Designing a nanobody against NrfJ

Our target is NrfJ, a bacterial protein, and the sequence we use may represent just one domain of it.

Target sequence: MAAESLPASHPPVDARRQGHGAREAQLPHKGEVLSAIDVPQYTYLEVIQNKKILWIASSTVAAKKGDKIQFDEGMAMTNFHSKTLNRTFPSISFVKNVVVAKEKK

Starting nanobody: QVQLQESGGGLVQPGGSLRLSCAASGFTSGIYFMYWVRQAPEKGLEWVSTIFIDEGNIYYKESVKGRFTVSRDNAKNTLYLQMNSLKPEDAAQYYCATFVFLGYRGSRDYRGQGTQVTVSS

This is the structural model for those sequences.
Amino acid sequence: MAAESLPASHPPVDARRQGHGAREAQLPHKGEVLSAIDVPQYTYLEVIQNKKILWIASSTVAAKKGDKIQFDEGMAMTNFHSKTLNRTFPSISFVKNVVVAKEKK
Amino acid sequence: QVQLQESGGGLVQPGGSLRLSCAASGFTSGIYFMYWVRQAPEKGLEWVSTIFIDEGNIYYKESVKGRFTVSRDNAKNTLYLQMNSLKPEDAAQYYCATFVFLGYRGSRDYRGQGTQVTVSS
Repeated sequence: MAAESLPASHPPVDARRQGHGAREAQLPHKGEVLSAIDVPQYTYLEVIQNKKILWIASSTVAAKKGDKIQFDEGMAMTNFHSKTLNRTFPSISFVKNVVVAKEKK
Repeated sequence: QVQLQESGGGLVQPGGSLRLSCAASGFTSGIYFMYWVRQAPEKGLEWVSTIFIDEGNIYYKESVKGRFTVSRDNAKNTLYLQMNSLKPEDAAQYYCATFVFLGYRGSRDYRGQGTQVTVSS
């Protein structure tokens, strides 16, 4: 019995506040940026991952279409309306860390 | 520089009401959501309620829906938790917390010192 009756969209409780320097070891998600929307203090990213499109929001990050990124699980919200964008996201995750993959040419 | 100050805790009888306040200071911008968590003796932190600042979306733990109400006073940068129909199981140290995007400086979680709610006959 998974007796934790927390709603799916609740913010995480404390367990993740102890993380500092969270990087690739704690960034299980990888994807490619399809678009980015910069607003004051944060960035919305449209990401394709395993043929599925998802949205994430993070603190400001210099990511653009085509960039490969890694990110944490974050906090998923459903039917989230952004007043800043005047737009409703059926699903969006608020993540603490986004790392843009380094390019070697 | 960032400070969260909770107040309004106290002793009430079952069925009573309390209004908690959380004053936030040291923020210039970037607060994305604020939330309440609580901790009873010898228990872990338990999430209670969240409000998203810009969007106004509000979420509650199922066991407090209909009894607790979160609200915000924009002019005072203060979060409130109105707690009605209090039960003994609501007794806990209540903490206010916030999640902040800081642009290129990343994101942060902050938590105040807490305020005690005691429910006894």

The site on NrfJ combines strands carrying Tyr42, Met77, Phe80 and Phe94 with loops carrying Leu6, Gln41, Thr60, Lys83 and Lys96. Numbering runs sequentially along each chain, without an antibody scheme.

All structures and binding changes here are computed predictions, not experimental observations. Each step makes one swap in the parent, our best nanobody so far, whose binding loops are CDR1, CDR2 and CDR3. The starting design has no reliable placement on the target.

Problem. Does phenylalanine in place of Ser29, in CDR1, improve recognition of the target?

Solution. No, predicted recognition worsens. Neither version can be placed with confidence, so we have no contacts to explain why.

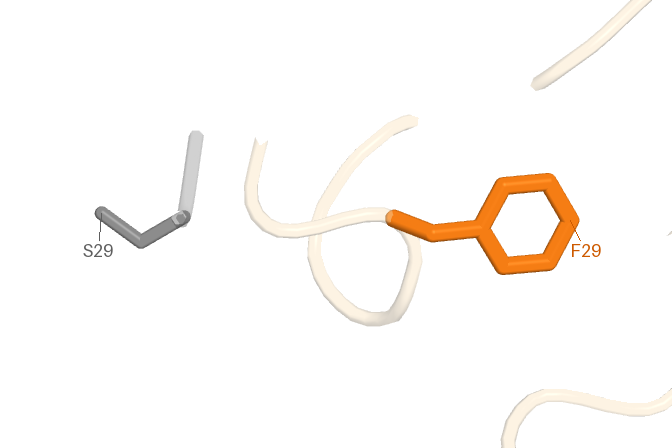
Phenylalanine (orange) in place of Ser29 (gray), with the old binder laid onto the new pose and no target residue (otherwise blue) close enough to draw. Dashes in these pictures mark polar contacts in a single prediction; the description keeps to bonds found in a majority of the models.

Problem. Does valine in place of Thr50, in CDR2, cost us anything in binding?

Solution. No, it brings a large predicted gain. The nanobody now takes a definite pose, with Val50 against the target's Leu6 and Met77. Valine has a methyl where threonine has a hydroxyl, which probably suits these greasy neighbours better. We carry this swap forward.

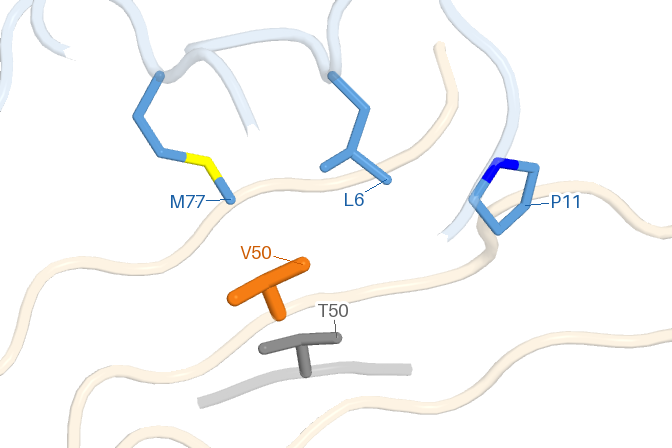
Valine in place of Thr50, with target Leu6, Pro11 and Met77.

Problem. Is binding worse or better with methionine in place of Phe101, in CDR3?

Solution. Far worse, as modelled. The parent's ring lies against target Tyr42, Ala57, Ser58, Ser59 and Phe94; with methionine, the whole pose becomes uncertain. A flexible chain seems a poor substitute for a flat ring beside these aromatics.

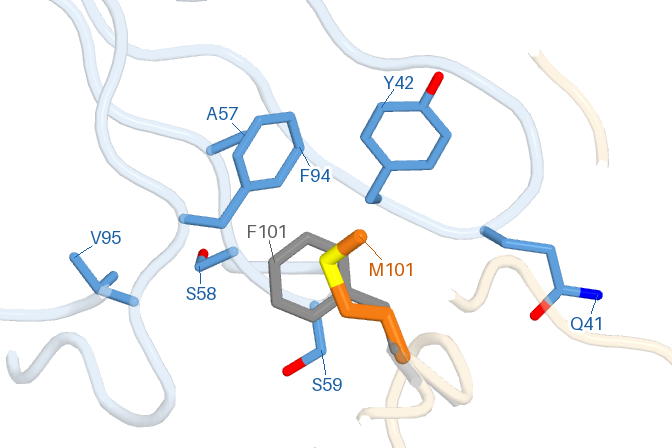
Methionine in place of Phe101, with target residues including Tyr42, Ala57 and Phe94.

Problem. Comment on whether leucine in place of Arg108, in CDR3, favours or disfavours binding.

Solution. It strongly disfavours predicted binding. Neither residue keeps a contact with the target, yet the pose moves. Binder Tyr59 and Tyr60 lose their hold on target Leu6, while binder Phe99 gains target Val95. The effect appears indirect.

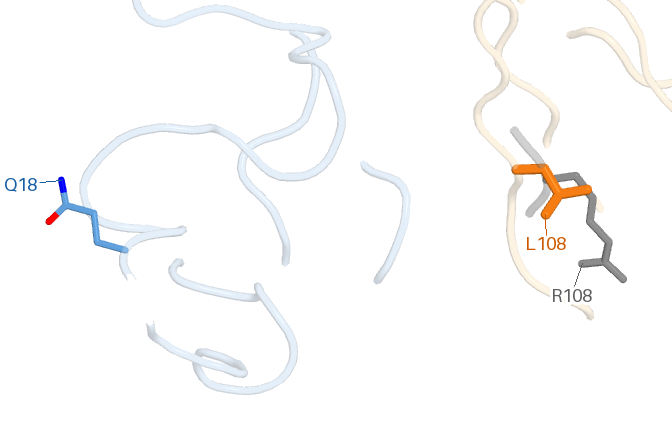
Leucine in place of Arg108, with target Gln18.

Problem. Does glutamate in place of Gly103, in CDR3, confer improved recognition?

Solution. No, computed recognition worsens sharply. The glycine backbone hydrogen-bonds to target Gln41 and Thr60, whereas the glutamate version has no dependable pose. Glycine permits close approaches and unusual backbone angles, which these bonds may require.

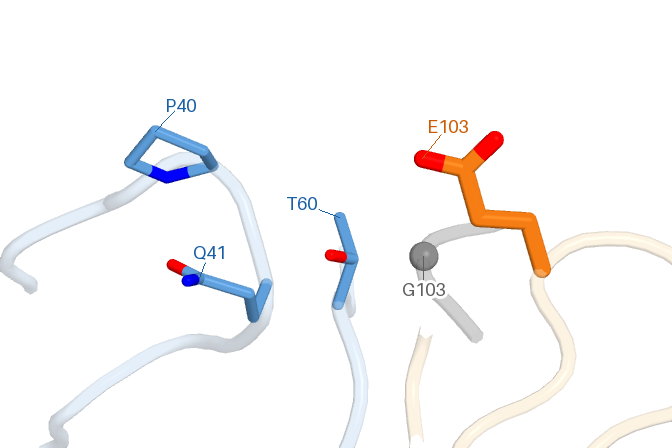
Glutamate in place of Gly103, with target Pro40, Gln41 and Thr60.

Problem. Does leucine in place of Tyr32, in CDR1, cost us any binding?

Solution. No, it gains predicted binding. Tyrosine makes no lasting contact, but leucine nestles against target Tyr42 and Phe94, perhaps because a smaller nonpolar group fits better there. Elsewhere, binder Asp54 meets target Lys83 and binder Ser107 meets target Lys96, while binder Glu55 releases target Phe80, Ser82 and Lys83. The parent now carries both Leu32 and Val50.

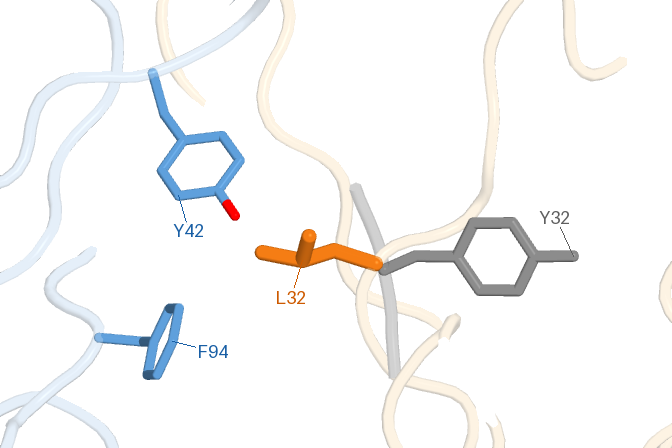
Leucine in place of Tyr32, with target Tyr42 and Phe94.

Problem. Is binding worse or better with glycine in place of Tyr104, in CDR3?

Solution. Worse, by prediction. Tyrosine rests on target Thr60, and glycine has no side chain to do so. Neighbouring binder Gly103 also loses its hydrogen bonds to target Gln41, suggesting that the side chain at 104 steadies the loop.

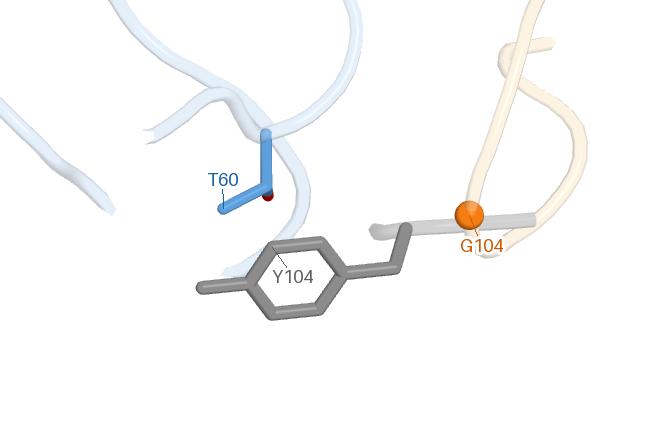
Glycine in place of Tyr104, with target Thr60.

Problem. Does glutamate in place of Tyr110, in CDR3, favour or disfavour binding?

Solution. It disfavours modelled binding. Neither residue engages the target consistently. Over in CDR2, Asn57 loses its hydrogen bond to the backbone of target His81 and Glu55 gains target Phe80, but the contacts do not reveal how the change travels there.

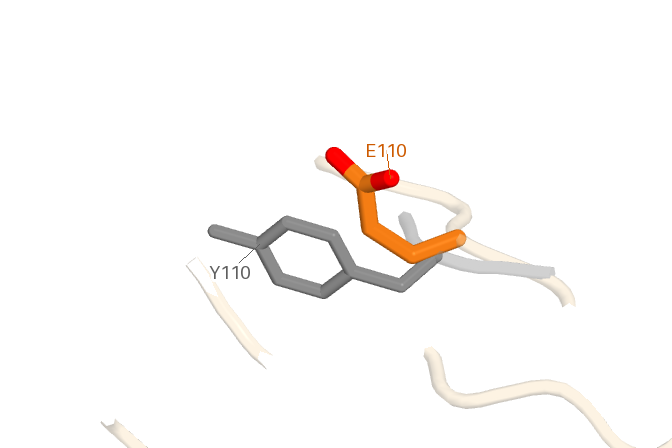
Glutamate in place of Tyr110, with the old binder laid onto the new pose and no target residue near enough to draw.

Problem. Does aspartate in place of Gly106, in CDR3, improve recognition?

Solution. No, predicted recognition becomes much worse. Glycine only grazes target Ser59, and the aspartate backbone forms a hydrogen bond to it. However, binder Gly103 loses its bond to the backbone of target Gln41. The new bond may come at the price of a distorted loop.

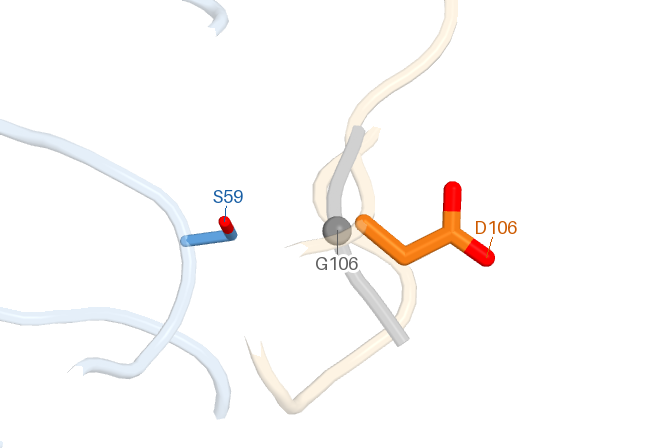
Aspartate in place of Gly106, with target Ser59.

Problem. Does arginine in place of Tyr104, in CDR3, cost us anything?

Solution. No real cost; predicted binding holds about level. Arginine leans on target Thr60 as tyrosine does. Given the glycine result, reach seems to matter more here than an aromatic ring. With no clear gain, the parent keeps tyrosine.

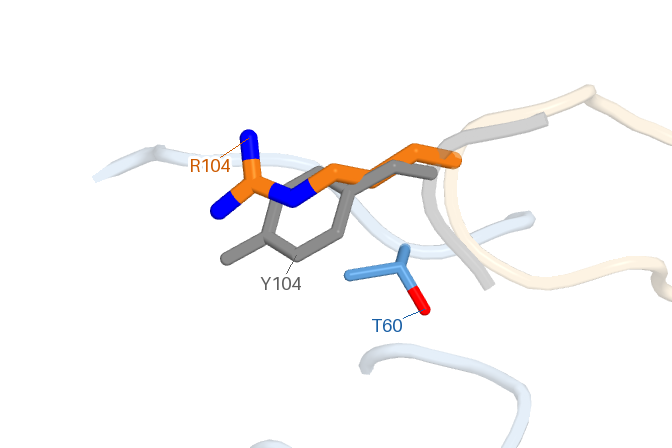
Arginine in place of Tyr104, with target Thr60.

Problem. Is binding worse or better with isoleucine in place of Phe52, in CDR2?

Solution. Much worse, as computed. Both side chains touch target Phe80 and Phe94, but with isoleucine the nanobody repositions, and its Leu32 loses target Phe94. New contacts from binder Glu55 do not compensate. The ring's shape probably helps set how the nanobody sits.

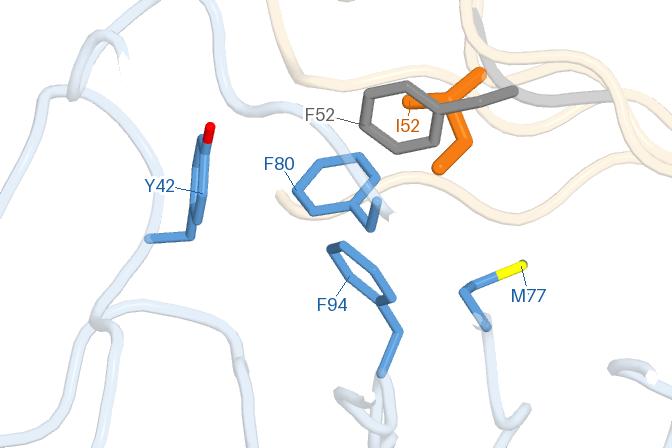
Isoleucine in place of Phe52, with target Tyr42, Met77, Phe80 and Phe94.

Problem. Comment on whether asparagine in place of Leu102, in CDR3, favours or disfavours binding.

Solution. It heavily disfavours predicted binding. Leucine merely brushes target Gln41, and asparagine holds no stable contact. Farther off, binder Glu62 and Lys65 lose hydrogen bonds to target Ser5. So faint a local contact does not explain so large a loss.

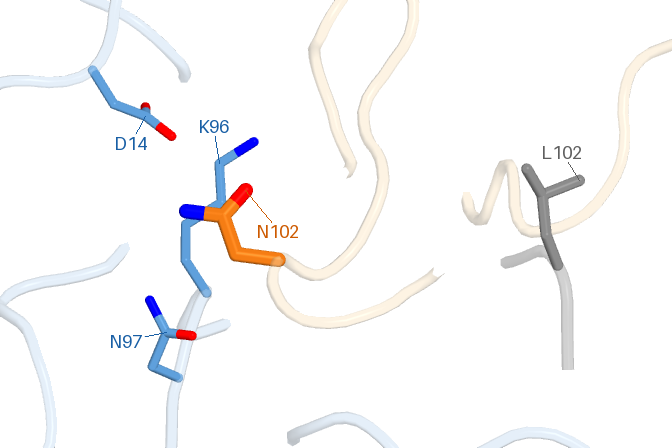
Asparagine in place of Leu102, with the old binder laid onto the new pose and target Asp14, Lys96 and Asn97 drawn.

Problem. Does asparagine in place of Tyr110, in CDR3, confer improved recognition?

Solution. No, modelled recognition falls steeply. Position 110 has no regular target partner before or after, but the pose changes, separating binder Tyr59 from target Glu4 and binder Lys65 from target Ser5. Tyrosine may support the nanobody's own structure.

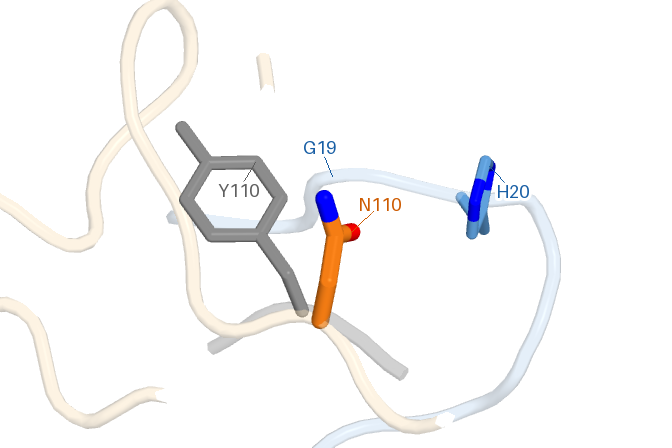
Asparagine in place of Tyr110, with target Gly19 and His20.

Problem. Does glycine in place of Leu102, in CDR3, cost us any binding?

Solution. Yes, much of the predicted binding is lost. A glancing contact with target Gln41 gives way to one with Ser59, and binder Gly103 loses its hydrogen bonds to target Gln41 and Thr60. Taken with the asparagine step, this suggests that leucine's nonpolar bulk helps organise CDR3.

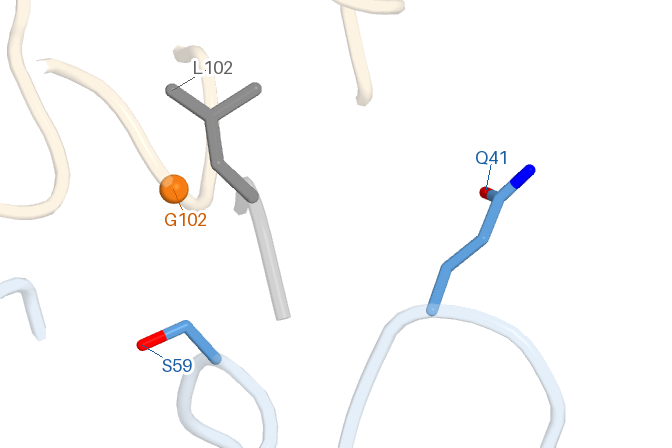
Glycine in place of Leu102, with target Gln41 and Ser59.

Problem. Now that the parent carries Leu32, is binding worse or better with methionine in place of Phe101?

Solution. Worse, in the prediction. This time there is a pose to inspect: methionine keeps target Tyr42, Ser58 and Ser59 but misses Gln41, Ala57 and Phe94. The salt bridge from binder Asp109 to target Lys96 also disappears. The ring apparently covers a surface that methionine cannot.

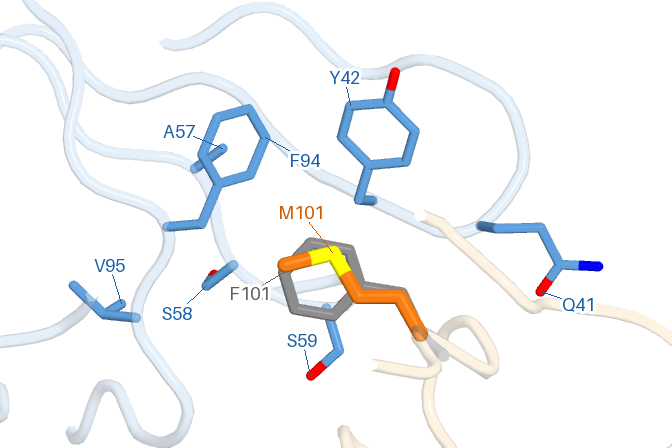
Methionine in place of Phe101, with target residues including Gln41, Tyr42, Ser59 and Phe94.

Problem. Does serine in place of Tyr110, in CDR3, favour or disfavour binding?

Solution. It strongly disfavours computed binding. Neither side chain holds the target, yet the nanobody shifts, its Trp47 leaving target Leu6 and its Asn57 leaving target Phe80, while other contacts form. Glutamate, asparagine and serine all lack tyrosine's ring, which may brace the base of CDR3.

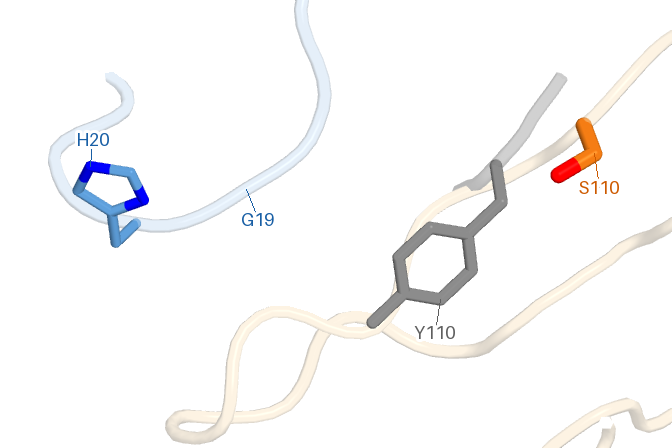
Serine in place of Tyr110, with target Gly19 and His20.

Problem. Does glutamate in place of Asp109, in CDR3, improve recognition?

Solution. No, predicted recognition worsens greatly. Both acids lie against target Lys96 and form a salt bridge with it, but the pose moves and binder Tyr59 loses target Glu4 and Leu6. Keeping that bridge with a longer side chain may displace the rest of the interface.

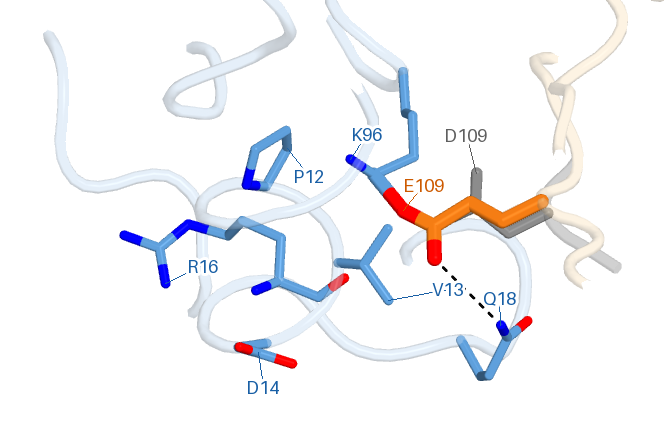
Glutamate in place of Asp109, with target residues including Asp14, Arg16 and Lys96.

Problem. Does glutamine in place of Gly103, in CDR3, cost us anything?

Solution. Yes, predicted binding drops. Glycine's hydrogen bonds to target Gln41 and Thr60 give way to a light touch on Thr60. In the altered pose, binder Gly106 and Ser107 gain backbone hydrogen bonds, but binder Glu62 and Lys65 release target Ser5. As with glutamate, a side chain here seems to obstruct the backbone fit.

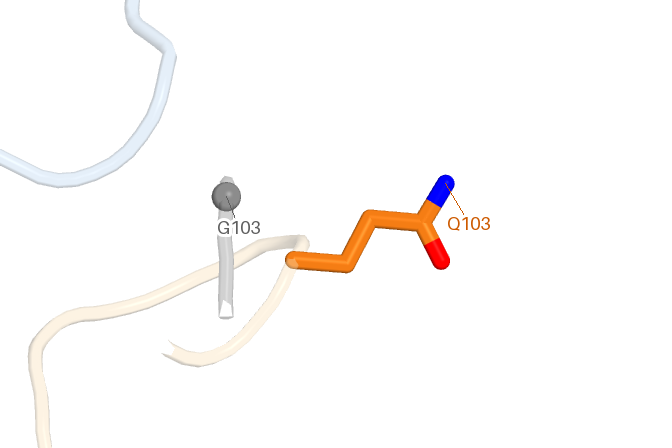
Glutamine in place of Gly103, with the old binder laid onto the new pose and no target residue within drawing range.

The best design has valine in place of Thr50 and leucine in place of Tyr32. It is predicted to bind far better than the start, with a confidently modelled interface.

Final sequence: QVQLQESGGGLVQPGGSLRLSCAASGFTSGILFMYWVRQAPEKGLEWVSVIFIDEGNIYYKESVKGRFTVSRDNAKNTLYLQMNSLKPEDAAQYYCATFVFLGYRGSRDYRGQGTQVTVSS

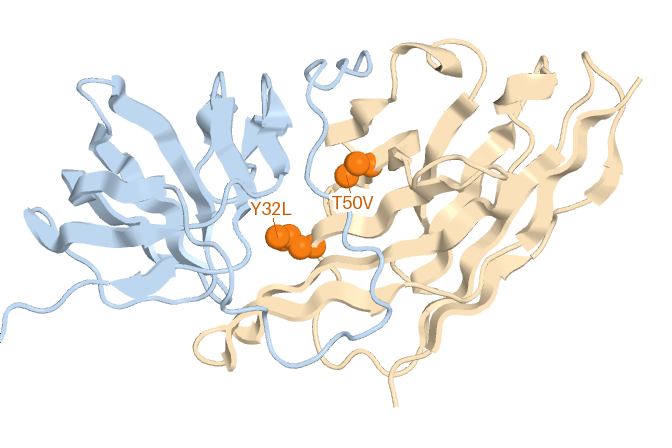
The whole final complex, with the target pale blue, the binder pale orange, and its Leu32 and Val50 side chains as orange spheres.

What, then, does NrfJ want from a binder? The predictions favour nonpolar side chains of particular shapes: valine at 50, which meets target Leu6 and Met77 when introduced, and leucine at 32 against target Tyr42 and Phe94. They favour phenylalanine at both 52 and 101, on the aromatic patch around target Phe94.

Polar contacts border that core. The predictions favour glycine at 103 for backbone bonds to target Gln41 and Thr60, a side chain at 104 long enough to reach Thr60, and aspartate at 109 for target Lys96. Binder Ile58, Tyr59, Tyr60, Glu62 and Lys65 hold the target's N-terminal stretch, though no step tests them directly.

The predictions argue against replacing the binder's Gly103 or Gly106 with larger polar residues, lengthening Asp109, or trading the interface phenylalanines for aliphatic chains. They also favour keeping its Leu102, Arg108 and Tyr110: a residue with little or no target contact is not necessarily free to change.